Designing a nanobody against a DUF4286 protein

The target is a DUF4286 domain-containing protein from Mycobacteriaceae: MARGIIYLETRPVSPDRVDEYHKWYNDIHLAEICSVDGIVSARRFAPTDGEGPFIAIYELECDDLDAVVDRLGELGRSGKMSSLELLDMQTPPIPKVYREIGSYQK

The starting nanobody, numbered sequentially rather than by an antibody scheme, is: EVQLVESGGGLVKPGGSLRLSCAASGFTLRLATVAWFRQAPGKEREFVSAINIIGLYYYVDSVKGRFTISRDNAKNSLYLQMNSLRAEDTAVYYCAAYPTVHSPSDDFTYWGQGTLVTVSS

Predicted structure:
Amino acid sequence: MARGIIYLETRPVSPDRVDEYHKWYNDIHLAEICSVDGIVSARRFAPTDGEGPFIAIYELECDDLDAVVDRLGELGRSGKMSSLELLDMQTPPIPKVYREIGSYQK
Amino acid sequence: EVQLVESGGGLVKPGGSLRLSCAASGFTLRLATVAWFRQAPGKEREFVSAINIIGLYYYVDSVKGRFTISRDNAKNSLYLQMNSLRAEDTAVYYCAAYPTVHSPSDDFTYWGQGTLVTVSS
């Protein structure tokens, strides 16, 4: 069992649609991404001192993290996900994938 | 040396089709977020379509259903199939890449020279 994350920064498509963007992301998009086998949870973060970019972190648990990434790509190509119209595409989202290499629990 | 070379532009009538190609060298396209942008005369460069490293596809609303981005990993090439072309699609089209290993910012790092698409009666 390997552990990792997908790290992703996104921005709302425009300032007047920020509330729609958060609602869609929280209520619909996170669940769509987490429907993929091997993605076990998701959290979103805002900067403490202002507006975006906003971070999504998806927790991965799978024997093969590359297989999770491939399944997510298949979902994206399937046409089954909700519209991404609320995302700023002038700065297209660029996900980064990391494998866990250490941990500490107090 | 990273290079991106676009081809396939030309003159086409409204309603027609073109397929743009972008040959990449010096890096592996599968390991990068790759995109098409376009710039019409006197306007800012605008996003058209992208594929990211996890295989998610993005399109600007004005091209959805008409344009299809794809890649061929064996040829290390990116494509843009453009159908139902309109006069508003007239622009120089650029291939761009964001290799995750080498970019500390959200900006695309590598750009091609561009290929001109003219949609005109």

All structures here are predictions, and every effect on binding is computed from them rather than measured.

The first candidate changes the binder's CDR3, with Y to V at position 98 and D to E at 106. The starting design has no reliable placement on the target, so the old residues' contacts are unknown. The ranking is essentially unchanged, and the placement stays uncertain.

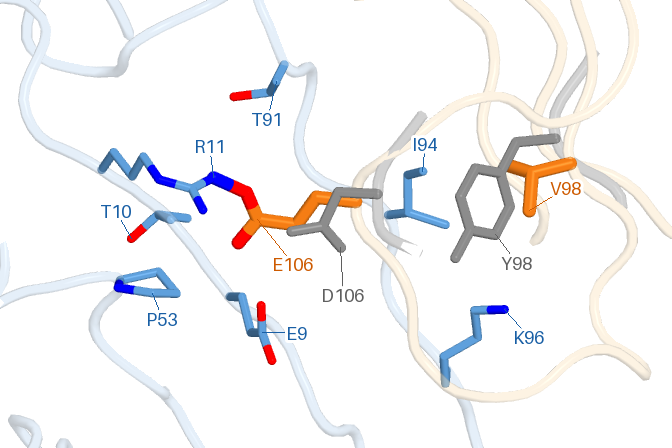
Y to V at 98 and D to E at 106 near target I94 and K96, with old side chains gray, new ones orange and target residues blue. In every panel, a dashed line is a polar contact in that particular model; only those that persist from model to model count as bonds in the text.

Again from the start come Y to G at position 57 in CDR2, with Y to T at 98 and F to Y at 108 in CDR3. This candidate ranks lower, with no dependable contacts to explain why.

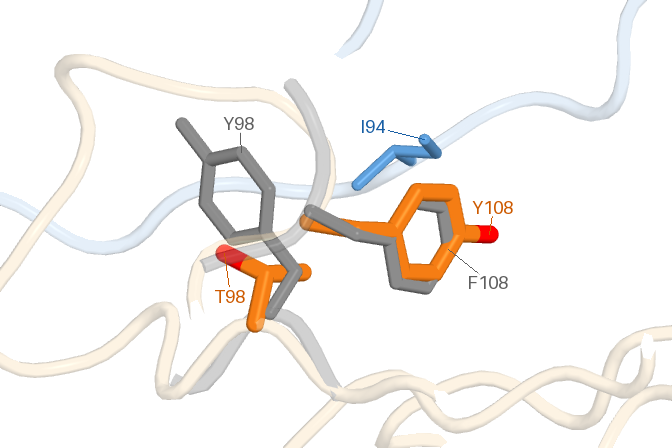
Y to T at 98 and F to Y at 108, with target I94.

The next candidate touches all three loops: T to W at position 33 in CDR1, Y to W at 58 in CDR2 and D to K at 106. Predicted affinity is lower, and the binding mode remains unresolved.

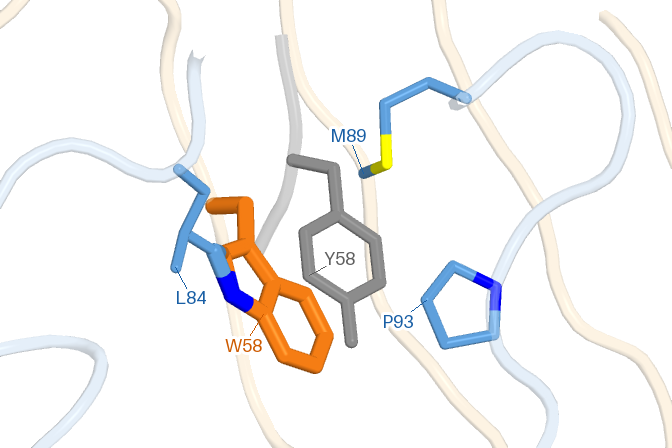
Y to W at 58, with target L84, M89 and P93.

Replacing T with V at positions 33 and 100, along with D to R at 106, leaves the ranking about level. There is still no trustworthy pose, and the starting design remains the incumbent.

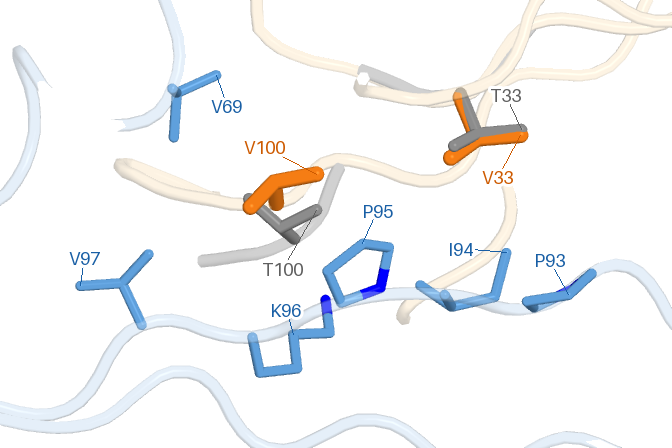
T to V at 33 and 100, with target V69 and P93 through V97.

Next come I to F at position 54 and Y to F at 58, both in CDR2, with D to N at 106. The candidate ranks higher and becomes the incumbent, now with a defined pose. Binder F54 sits among target I6, L8, I33, L72 and P95, a hydrophobic cluster drawn from strand, helix and loop. Binder F58 lies against target loop residues M89, P92 and P93, while N106 makes no consistent contact. Burial of the two rings plausibly anchors the complex, though no replacement is tested alone.

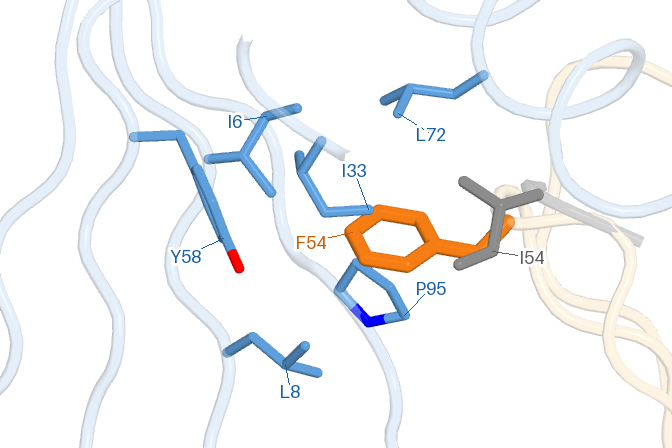
I to F at 54, with target I6, L8, I33, L72 and P95.

On this background, R to G at position 30 in CDR1 removes a salt bridge to target D70, and F to I at 58 removes the ring beside target M89, P92 and P93. The pair is computed to be unfavorable, and the pose becomes uncertain. A branched side chain may cover the prolines less well than a flat ring.

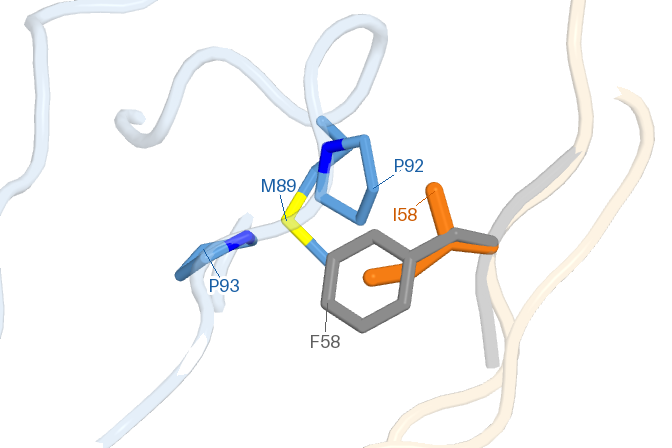
F to I at 58, with target M89, P92 and P93.

Another candidate combines T to W at position 33, I to M at 53 and V to E at 101. Binder T33 rests on target I94, and V101 grazes target D66. Binder I53 meets target V69 and P95 and shares a backbone hydrogen bond with G73. Predicted affinity is much lower, with no reliable pose. Tryptophan may crowd the interface, and glutamate may be repelled by target D66.

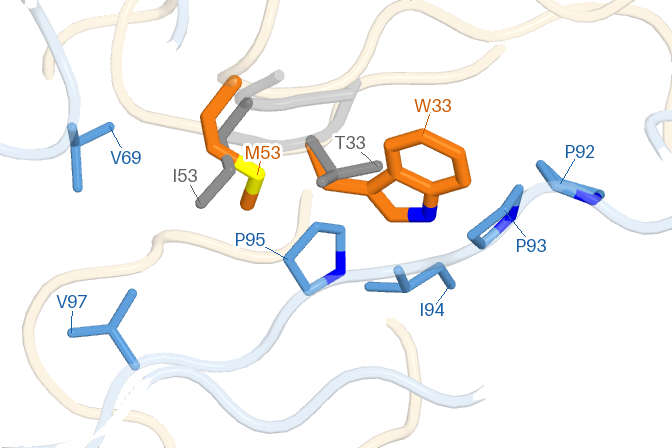
I to M at 53 and T to W at 33, with target V69, I94 and P95.

T to I at position 33 and I to V at 53 alter the same contacts with target I94, V69 and P95. This candidate ranks far lower and also loses its placement. Since these replacements are modest, at least one site seems to need a close match in shape or polarity.

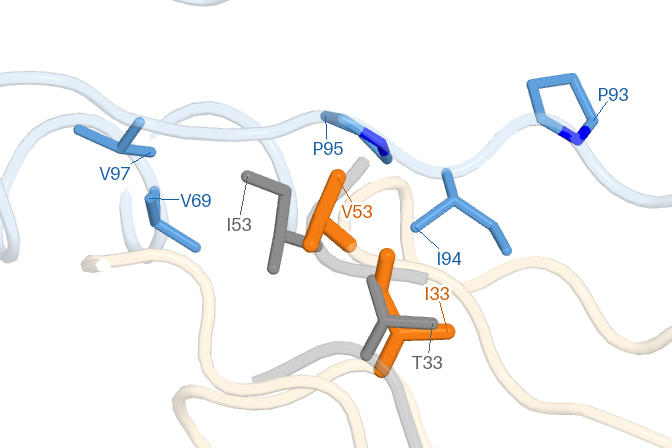
I to V at 53 and T to I at 33, with target V69, I94 and P95.

Then come N to D at position 52, I to W at 53 and Y to R at 98. Binder N52 and I53 both lean on target P95, while binder Y98 covers target I94 and K96. The set is predicted to weaken binding greatly, and no clear pose survives. Charge against a proline, excess bulk at 53 and arginine beside a lysine are all possible causes.

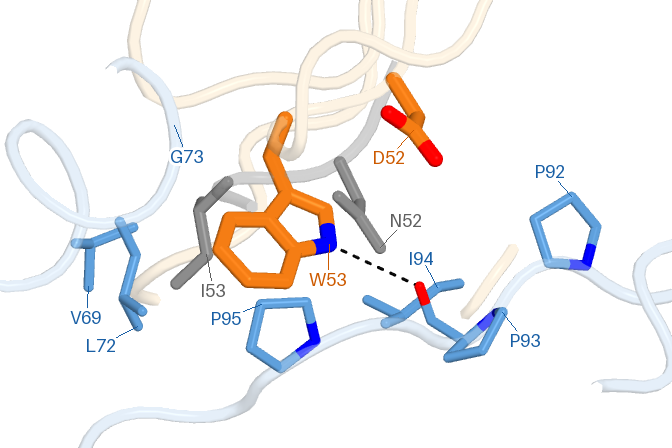
I to W at 53 and N to D at 52, with target V69, G73 and P95.

The next replacements are L to I at position 31, F to R at 54 and F back to Y at 58. Binder L31 contacts target D66 and V69, while the phenylalanines occupy the hydrophobic cluster and the proline-rich loop. The modelled interface deteriorates sharply, leaving the placement uncertain. Putting arginine's charge among nonpolar side chains is the likeliest cost, although the other changes may contribute.

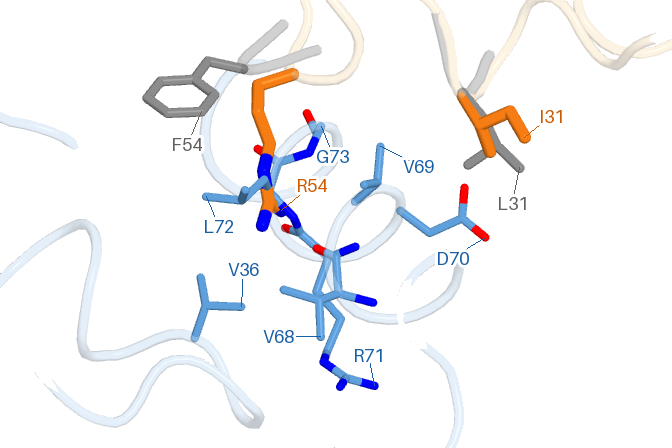
F to R at 54 and L to I at 31, with target V69, D70 and L72.

L to E at position 56 and T to A at 100 change residues that touch target L84 and V97, respectively. The modelled interface improves, and both are carried forward. Binder E56 still meets target L84, while A100 forms a backbone-to-backbone hydrogen bond with target V97. Target K96 also gains a hydrogen bond from the binder's P99 backbone and packing from F108. The smaller alanine may let CDR3 settle closer to this strand.

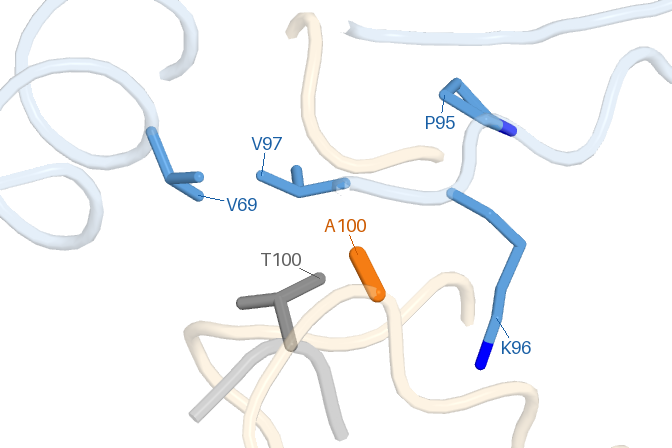
T to A at 100, with target V69, P95, K96 and V97.

The following candidate carries R to K at position 30, L to H at 31 and I to F at 53. The old residues line the target helix at D66, V69, D70 and G73, with I53 also reaching target P95. It ranks much lower, despite reasonable local contacts. Binder K30 keeps the salt bridge, H31 hydrogen bonds to target D70, and F53 touches target I6, V69, P95 and V97. However, the G73 hydrogen bond and the newly gained K96 contacts disappear, suggesting that the larger ring shifts the binder.

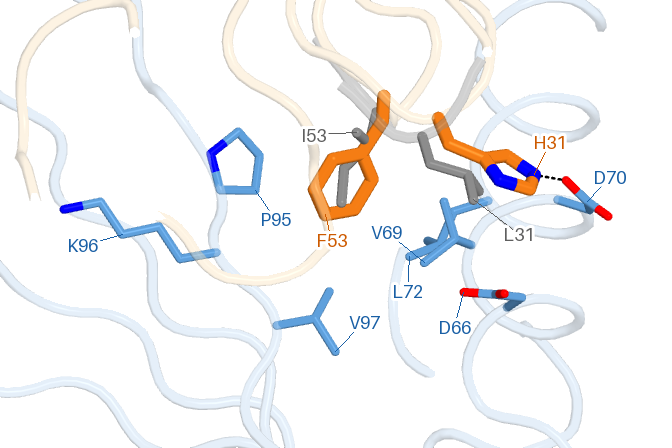
I to F at 53 and L to H at 31, with target D66, V69, D70 and P95.

R to K at position 30 is next joined by V to W at 101 and H to Y at 102. In the incumbent, R30 pairs with target D70, V101 rests on target V97, and H102 hydrogen bonds to target D66. The combination is computed to be strongly unfavorable. With no credible pose, crowding by the larger rings or loss of the histidine's bond is only a guess.

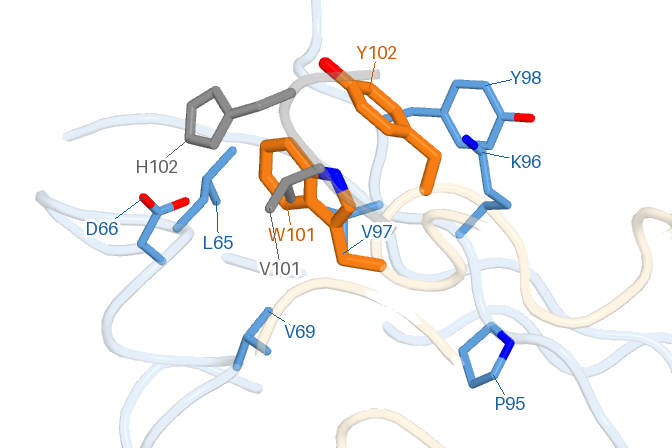
H to Y at 102 and V to W at 101, with target L65, D66 and V97.

Another set is F to H at position 54, Y to F at 59 and V to M at 101. Binder F54 fills the hydrophobic cluster, Y59 brushes target M89, and V101 meets target V97. Predicted affinity is far lower, and the pose is undefined. As with arginine earlier, a polar side chain at 54 probably suits the cluster poorly.

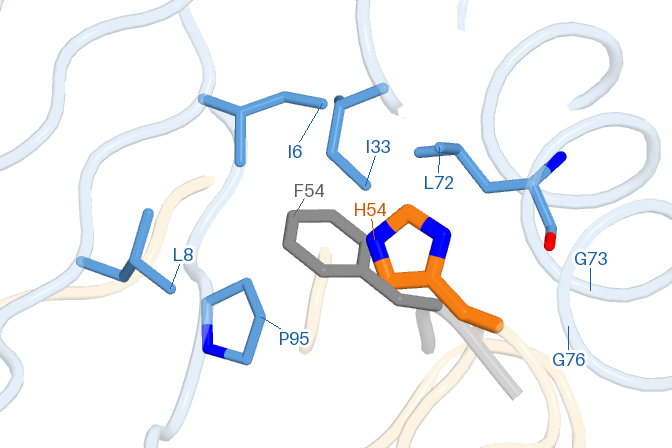
F to H at 54, with target I6, L8, I33, L72 and P95.

Next are L to Y at position 31, G to S at 55 and V to F at 101. Binder L31 touches target D66 and V69, G55 skims the helix from L72 to R77, and V101 contacts target V97. Together they are predicted to strengthen binding, giving a new incumbent. Y31 keeps the leucine's contacts and hydrogen bonds to target D70. S55 hydrogen bonds to target R77 and the G73 backbone, and F101 spreads across target L65, D66, V69 and V97.

The neighbours adjust as well. Binder S105 takes over from P99 in bonding to target K96, I53 loses its bond to target G73, and F54 leaves target L8. Fuller coverage of the helix apparently outweighs those losses.

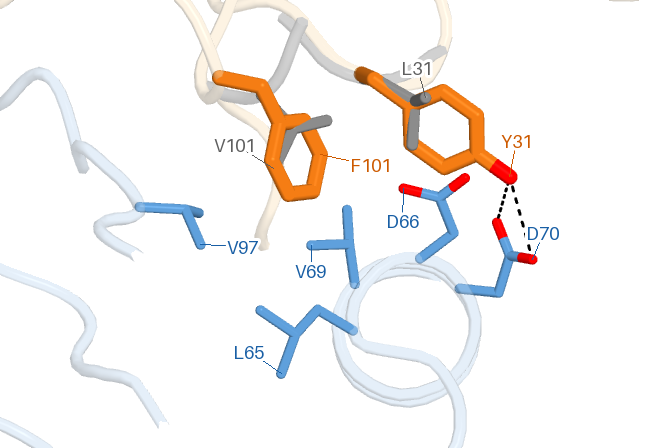
L to Y at 31 and V to F at 101, with target L65, D66, V69, D70 and V97.

R to S at position 30, Y to V at 98 and P to D at 99 follow. Binder R30 holds the salt bridge to target D70, Y98 lies on target I94 and K96, and P99 now lacks a stable partner. Predicted affinity is higher, and all three are kept. S30 only grazes target V69, V98 retains target I94, and D99 makes no lasting contact. These contacts do not explain the gain, but the salt bridge is evidently dispensable here.

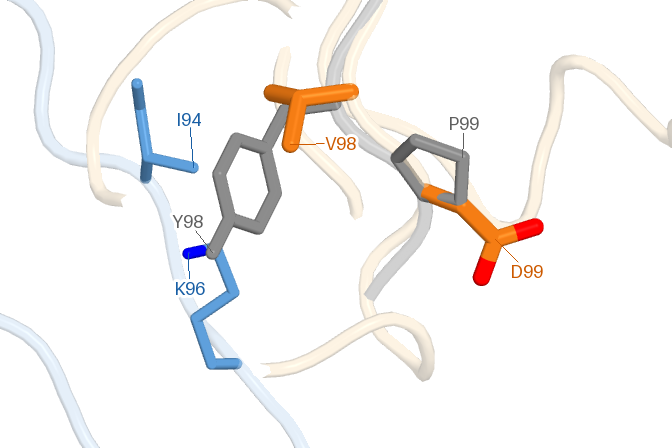
Y to V at 98 and P to D at 99, with target I94 and K96.

A further candidate makes Y to L at position 31, Y to T at 57 and D to P at 99. Binder Y31 engages target D66, V69 and D70, Y57 lightly touches target M89, and D99 has no regular partner. It ranks far lower. L31 holds only target V69, while T57 and P99 make glancing contact with target M89 and K96, respectively. Losing the tyrosine's packing and hydrogen bond is the most visible explanation, though proline could also reshape CDR3.

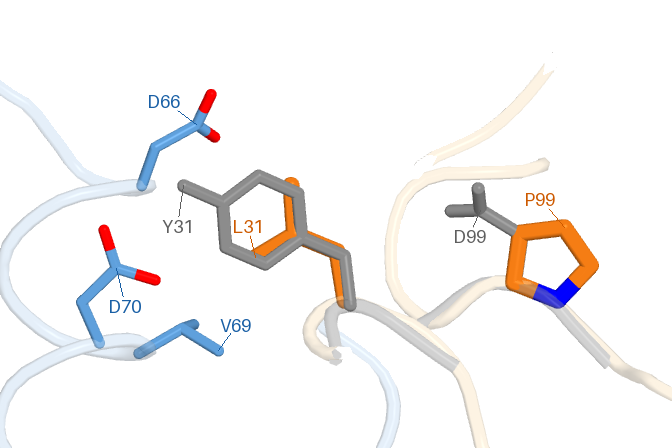
Y to L at 31 and D to P at 99, with target D66, V69 and D70.

The best design overall is the incumbent that acquired S30, V98 and D99. It ranks far higher than the start and has a confidently predicted interface: EVQLVESGGGLVKPGGSLRLSCAASGFTLSYATVAWFRQAPGKEREFVSAINIFSEYFYVDSVKGRFTISRDNAKNSLYLQMNSLRAEDTAVYYCAAVDAFHSPSNDFTYWGQGTLVTVSS

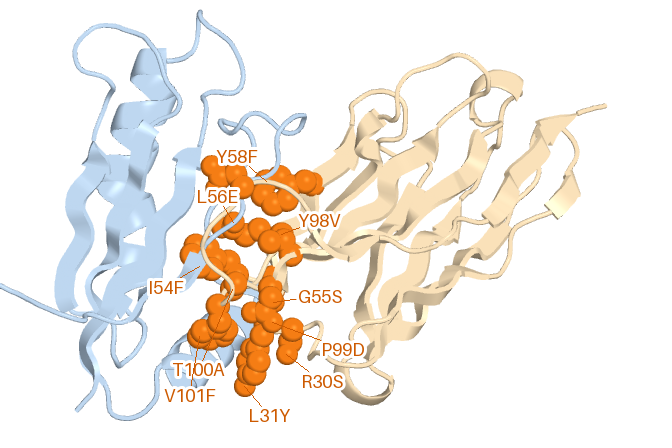
The final complex, with the target pale blue, the binder pale orange and side chains that differ from the start as orange spheres.

The predictions favor a binder that covers this target's nonpolar patches with aromatic rings: F54 in the cluster around target I6, I33, L72 and P95, F58 on target M89, P92 and P93, and F101 between the target's helix and V97. Along that helix they favor hydroxyl groups, with Y31 bonding to target D70 and S55 to target G73 and R77. A small residue at binder position 100 accompanies backbone pairing with target V97. Binder T33, N52, I53, V98 and F108 fit around target I94 and P95, while framework residues F47, V60 and D61 meet target Q90.

The predictions argue against polar or charged replacements at 54, giving up the ring at 31 or 58, and resizing T33 or I53. They do not require a salt bridge from position 30. Because the replacements all come in groups, each of these preferences remains an inference.